Q: The target is a WecB/TagA/CpsF family glycosyltransferase from Paenibacillus, with this sequence: MDTHAKVMGIRFPKRTLNETIEQLSGVIAQNQSKLFHVITVNPEITMACQNDQSLRTIVDEADMITADGIGIVMVSRVKGGNLPERVTGYDTLLRLLESGNEQGWSFYFLGADPATSEQVRGVREKSSISLRCPGASAATRLTLA

The starting minibinder is: NPPSSSSGGSLIIIHNLNKKNHLLIIINPPDYTLENILEKFKKSKEFFKKIGDKEMVKKAQKKIDKIEKEISQ

Folding the sequences together gives this model.
């Protein structure tokens, strides 16, 4: 069976949120550093790729993409693919923070906007996860205790 | 239900304390452009320089070079 669904020429993997987290967790658990580029591809990026080949090249070369929007999932079903669900950047981040709390990961947010910072704070308060921002450096760091 | 635009395009580095691994995840907003991607990889390169991770500096530089080539085309 085809492992991908094509939407507007872009090949989206047929993965649930849980399967996506399992794959990312597996990469993080490996014994070597990786520069693993994940793009949560929403409808706007999909449309931009139609008219910008250089952007499309970078998206094609990403280590992983996700279907970040219900519109992408619905188009896949009309086109004969069957993406199982949307996998958004927000849900991915939330689940990685939960996994990091269980597995001892540190998170560094470089250039995070206020909305991202509030989302991380909300996760800490709701899940009783102990997060730290060690030091006043050029990067915001969260260490999950 | 926060929209993806509210995340604003964040560069996230995950460090697995037990394995001393670094995973770079870029979660990007609707304004995902080559220039914004380039900026994030440059920030990641500077981060890895500060912590002394020469291997990751080289990997970040390779991505920077590729993106700059695409912009110049």
């Amino acid at each position: 069976m085809d492992t991908h669904a094509k939407v507007m020429g872009i090949r989206f993997p047929k993965r649930t949120l849980n399967e996506t987290i399992e794959q990312l967790s597996g990469v993080i658990a490996q014994n070597q550093s990786k520069l693993f580029h994940v793009i949560t591809v929403n409808p706007e990026i999909t449309m931009a790729c139609q008219n910008d080949q250089s952007l499309r090249t970078i998206v094609d070369e990403a280590d992983m993409i996700t279907a970040d929007g219900i519109g992408i999932v619905m188009v896949s079903r009309v086109k004969g693919g069957n993406l199982p669900e949307r996998v958004t950047g927000y849900d991915t981040l939330l689940r990685l923070l939960e996994s990091g709390n269980e597995q001892g990961w540190s998170f560094y947010f470089l250039g995070a906007d206020p909305a991202t910072s509030e989302q991380v704070r909300g996760v800490r308060e709701k899940s009783s996860i102990s997060l730290r921002c060690p030091g006043a450096s050029a990067a915001t760091r969260l260490t999950l205790a | 239900n926060p929209p993806s635009s509210s995340s604003g395009g964040s560069l996230i580095i995950i460090h697995n304390l037990n394995k001393k691994n670094h995973l770079l995840i870029i979660i990007n907003p609707p304004d995902y452009t080559l220039e914004n991607i380039l900026e994030k990889f440059k920030k990641s390169k500077e981060f890895f320089k500060k912590i002394g991770d020469k291997e990751m500096v080289k990997k970040a530089q390779k991505k920077i070079d590729k993106i700059e080539k695409e912009i110049s085309q």

A: Every structure and outcome here is predicted by a model, and none is measured.

Q: The first round is L23V+K59Q: keep or toss, going by predicted binding?

A: Keep; predicted binding improves, and this becomes the incumbent. Binder position 23, on the second strand, trades contact with target V27, I28 and F36 for I28 alone. On the second helix, Q59 lies against target L35 as the lysine did, but adds a hydrogen bond to its backbone. That bond may outweigh the lost packing, though the edits share the credit.

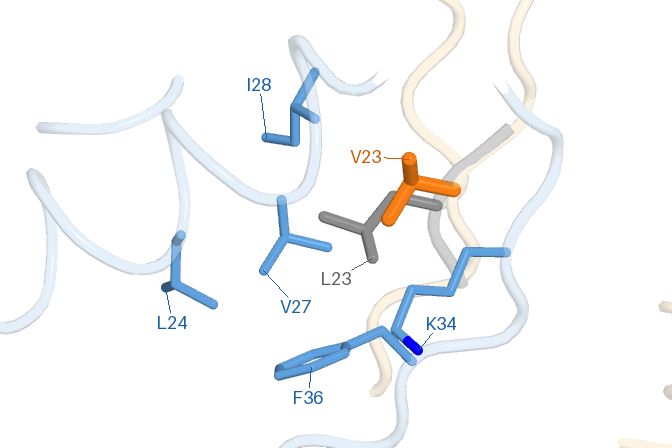
L23V beside target V27, I28 and F36, with the old side chain gray, the new one orange and target residues blue. Dashes in these pictures mark polar contacts in a single prediction; only those that persist from model to model count as bonds in the text.

Q: Tell me whether H15W+K43Y gains or loses predicted affinity.

A: Neither; predicted affinity is about unchanged, so the incumbent stays. The binder adopts a different pose. Its first-strand H15 had paired with the backbone of target S106, whereas W15 only grazes S33 and K34. On the first helix, Y43 rests on target L110, which the lysine merely brushed.

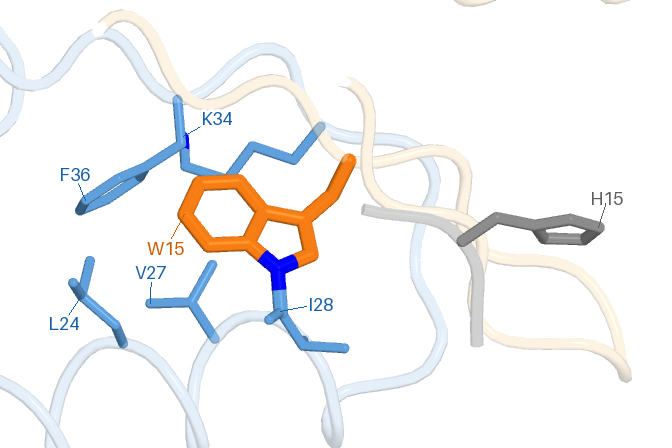
H15W near target K34 and F36, with the old binder overlaid on the new pose.

Q: Is the binder predicted to be worse than the incumbent after I37T+K66H?

A: No, it is modelled to bind about the same, and is not adopted. On the first helix, I37 had only skimmed target H37, L55 and I58, so threonine has little to lose. On the second, H66 replaces a salt bridge to target E61 with a hydrogen bond, suggesting that a full charge there is optional.

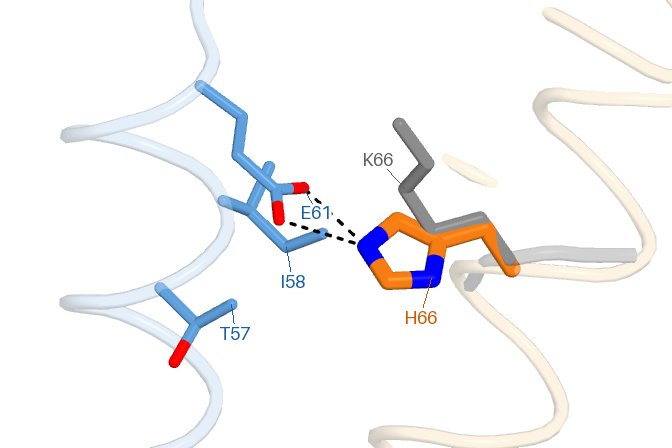
K66H with target T57, I58 and E61.

Q: Where does L24Q+E70L land relative to the incumbent?

A: On par in the predictions, so nothing changes. Binder L24 had packed against target L35 and paired with the F36 backbone; glutamine holds no lasting contact. Near the end of the second helix, L70 gives up glutamate's hydrogen bonding to target S54 but still covers S54, T57 and I58. The contacts don't explain why these losses cost so little.

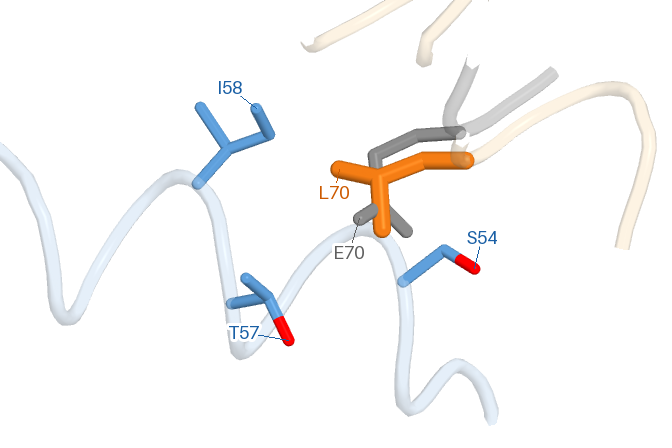
E70L with target S54, T57 and I58.

Q: K40E+D53E: keep or toss?

A: Toss; predicted binding worsens, and the pose is different. Position 40, on the binder's first helix, only grazes target L110 and G111 with either charge. Loop position 53 loses a faint touch on target S33. The charge reversal might disfavor the old arrangement, but such slight contacts offer no clear explanation.

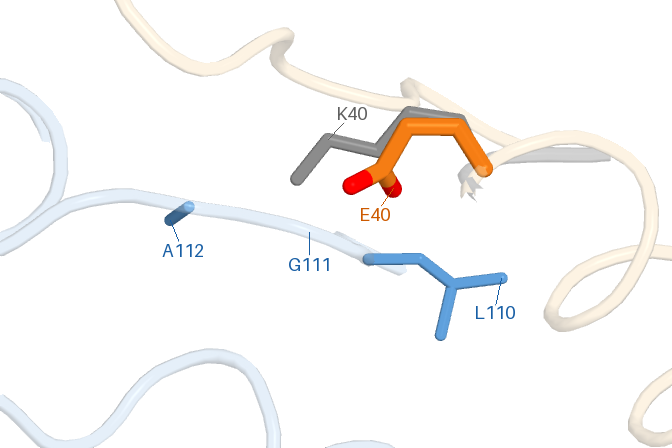
K40E near target L110, G111 and A112.

Q: Does I37E+Q73I gain or lose affinity in the model?

A: It loses predicted affinity and is dropped. Binder E37 gains a hydrogen bond to target H37, while the last residue, 73, has no stable contact in either form. The pose shifts, and binder L11 and I12 leave target L110 and L93. Since the variant with threonine at 37 held level, the trouble may be a charge near the target's nonpolar L55 and I58.

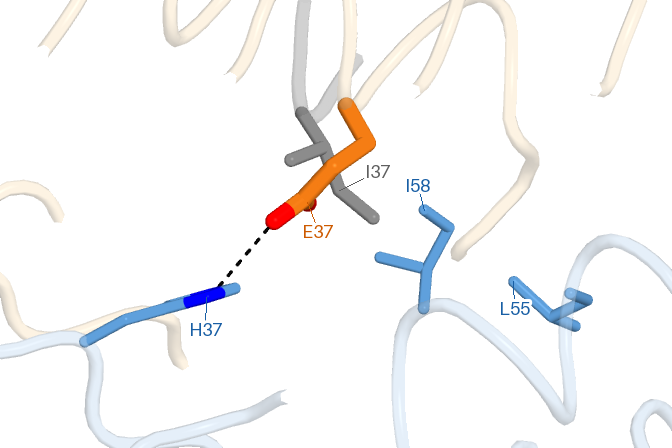
I37E with target H37, L55 and I58.

Q: Would F47V+A60S make a worse binder than the incumbent?

A: No, computed binding is about the same, and the incumbent stands. On the first helix, the binder's F47 had covered target Y108 and L110; valine keeps L110 and meets P134 instead. Position 60, on the second helix, just brushes target L35 either way. An aromatic ring at 47 seems dispensable.

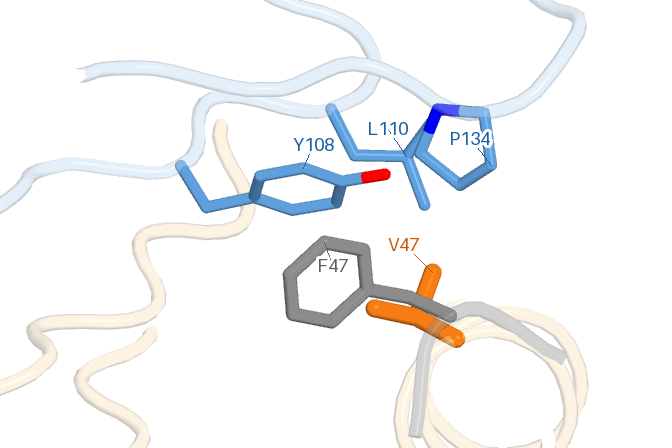
F47V with target Y108, L110 and P134.

Q: Where does I14L+H15S+L24I fall against the incumbent?

A: Level with it by prediction, so it is not carried forward. The pose shifts, and the binder's strands appear to trade partners. Position 14 leaves target I28, W105 and F107 for L24 and F36, while binder 24 moves from target L35 and F36 to Y108 and L110. Binder S15 loses the pairing with target S106. Plausibly, either hydrophobic strand can suit either surface.

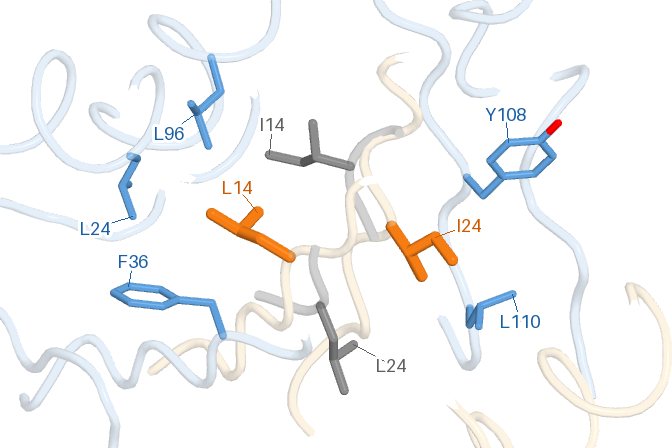
I14L and L24I with target L24, F36, Y108 and L110, the old binder overlaid on the new pose.

Q: L11G+I67V: keep or toss?

A: Keep; predicted binding improves, giving a new incumbent. First-strand G11 gives up side-chain packing on target L110 but retains the backbone pairing, and second-helix V67 eases off target I58. Elsewhere, binder I12 reaches target F107, K19 reaches A29, and I26 pairs with the F36 backbone. Less bulk may let the strands settle better, though neither edit is tested alone.

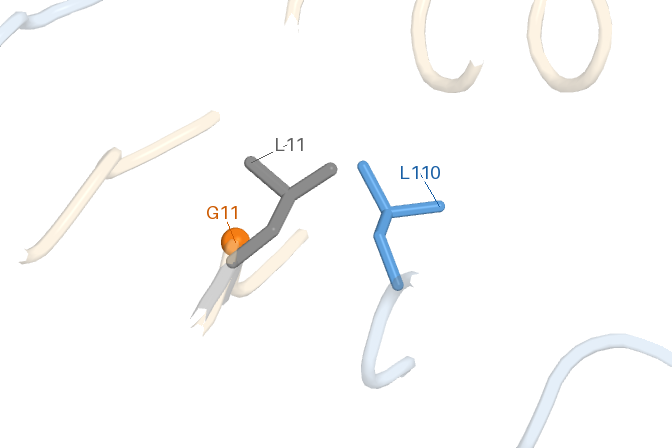
L11G beside target L110.

Q: Tell me whether Y32F gains or loses affinity.

A: It gains predicted affinity and takes over as the incumbent. The binder's loop tyrosine had sat against target I39, I45 and L55; phenylalanine keeps those and adds V59. This edit stands alone, so the credit is its own. All these neighbors are nonpolar, and removing the hydroxyl probably spares the cost of burying a polar group among them.

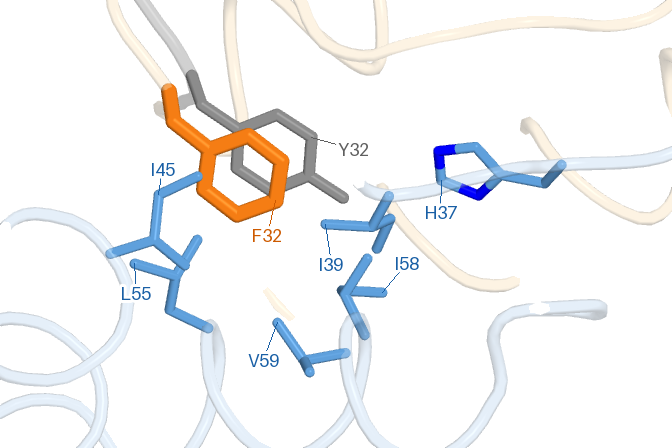
Y32F with target I39, I45, L55 and V59.

Q: Is the binder worse than the incumbent after N28R+F41H?

A: Yes, it is predicted to bind far worse, and is discarded. The binder's loop N28 had packed on target I39 and T40 and hydrogen-bonded to T40; arginine meets only I45. First-helix F41 had covered target L35 and H37, but histidine scarcely reaches H37. The pose shifts, and binder residues 21, 22 and 24 lose hydrogen bonds along target Q32 to K34. Either a long charged side chain or the lost hydrophobic cover could be responsible.

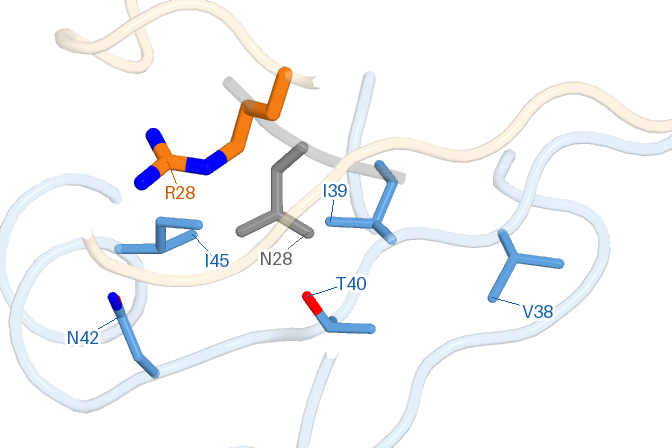
N28R with target I39, T40 and I45.

Q: Where does I13R+H22Q land relative to the incumbent?

A: Far below it in the predictions, so it goes no further. Binder I13 had paired with the backbone of target Y108 and packed on Y108 and L110; arginine only skims H37. Position 22 leaves the target's S33 and K34 backbone for S106 and Y108. As the pose shifts, binder G11 and I12 also lose contacts along target F107 to L110. A charge probably fits poorly in this hydrophobic strand, though the glutamine may contribute.

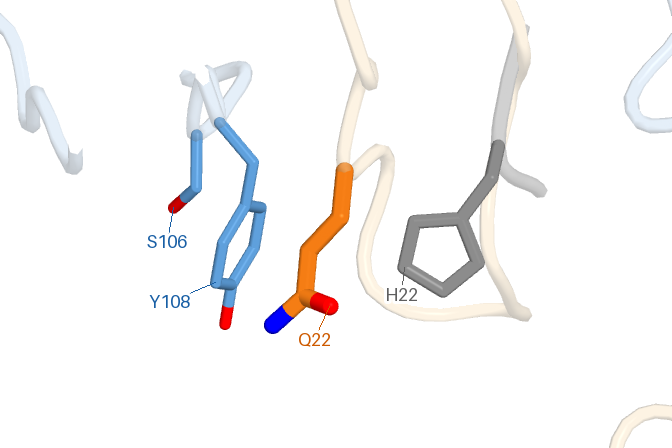
H22Q with target S106 and Y108, the old binder overlaid on the new pose.

Q: V23Y+N28M+Q59K: keep or toss?

A: Toss; predicted binding worsens sharply. Binder Y23 still meets target I28, its extra bulk adding no partner. M28 loses asparagine's hold on target I39 and T40, and K59 loses glutamine's hydrogen bonds to the target's S33 and L35 backbone. The pose shifts too, and the blame cannot be divided among the edits.

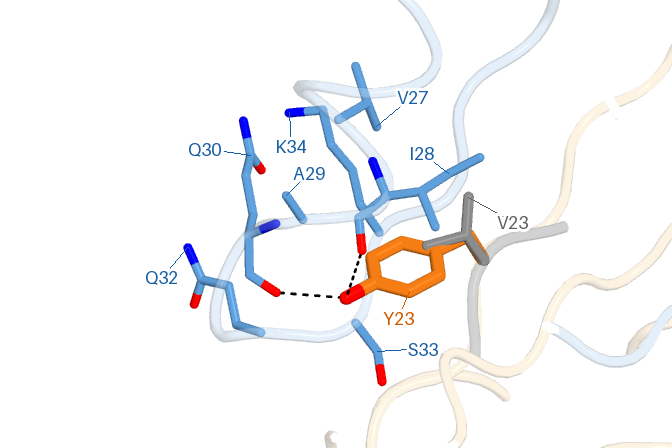
V23Y with target V27, I28 and K34.

Q: Does L17P+N28P+E55R gain or lose affinity?

A: It gains predicted affinity and becomes the incumbent. Binder P28 gives up hydrogen bonding to target T40, but packs on I39 and I45 and bonds through its backbone to N42. Loop position 17 stays in faint contact around target G104, and second-helix R55 reaches target S33, where glutamate had no steady partner. The pose shifts, bringing binder S10, G11 and I14 to target D113, G111 and L96. The prolines may stiffen the loops in a useful shape, but no edit is isolated.

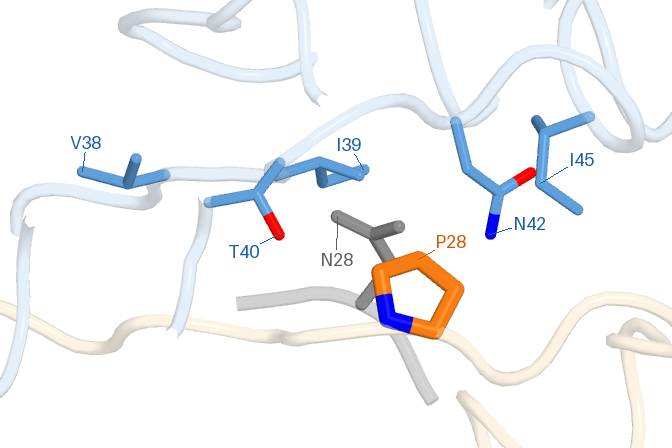
N28P with target I39, T40, N42 and I45.

Q: Is the binder worse than the incumbent after L24K+K63R?

A: Yes, modelled binding is far worse, and the edits are dropped. Binder K24 keeps leucine's backbone pairing with target F36 and V38, but its packing moves from H37 to L35. Second-helix R63 trades packing on target L35 and H37 for a hydrogen bond to the L35 backbone and a salt bridge with D63. Binder S10 and G11 lose their bonds to target D113 and G111. The earlier variant with glutamine at 24 held level, so charge is a likelier culprit there than polarity, unless the arginine is at fault.

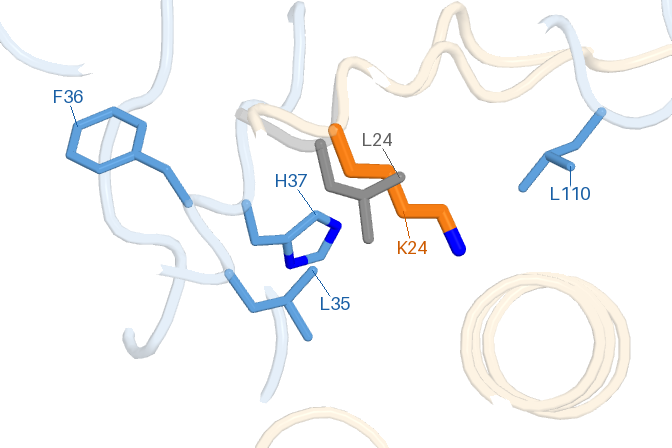
L24K with target L35, F36 and H37.

Q: Where does P28V+K40M+K66F land relative to the incumbent?

A: Far below it by prediction, so the incumbent holds. Binder V28 still packs on target I39 and I45 and adds T40, but loses the backbone bond to N42. M40 rests on target L110 as lysine did, and F66 spreads from target E61 onto T57 and I58. The pose shifts, undoing the contacts with target D113, G111 and L96. Losing proline's rigidity may matter, though the other edits could too.

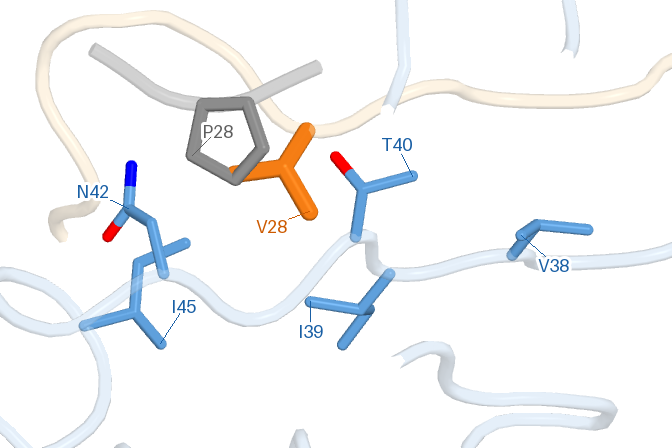
P28V with target I39, T40, N42 and I45.

Q: Which design is best overall?

A: The one carrying L11G+L17P+L23V+N28P+Y32F+E55R+K59Q+I67V. It is predicted to bind far better than the start, with a confidently modelled interface. Its sequence is: NPPSSSSGGSGIIIHNPNKKNHVLIIIPPPDFTLENILEKFKKSKEFFKKIGDKRMVKQAQKKIDKVEKEISQ

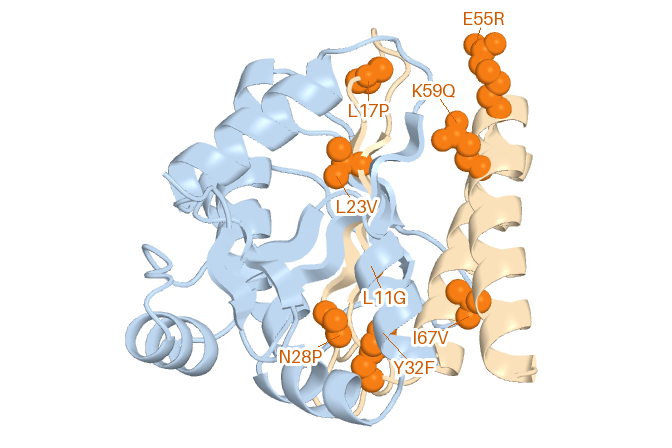
The final complex, with the target pale blue, the binder pale orange and side chains that differ from the start as orange spheres.

Q: What does this target want from a binder?

A: The predictions favor strands that pair with the target's own: binder 11 to 15 along target S106 to G111, and binder 22 to 26 along K34 to T40. Their side chains are mostly hydrophobic, with I12, I13 and I14 covering target L93, L96 and W105 to L110, and a compact V23 against V27 and I28.

Beyond the strands, the best-supported choice is phenylalanine over tyrosine at binder 32, near target I45 and L55. Glycine at 11, proline at 28 and a glutamine at 59 that bonds to the target backbone are also favored, though each arrives with other edits. Binder L34 and F41 supply hydrophobic cover for target L55, I58 and H37, while positions 15, 47 and 70 seem tolerant.

With the same caution about combined edits, the predictions argue against positive charge at binder 13 or 24, glutamate at 37 or 40, and arginine, methionine or valine at 28. A new hydrogen bond or salt bridge does not by itself signal a gain, especially when the strand pairing slips.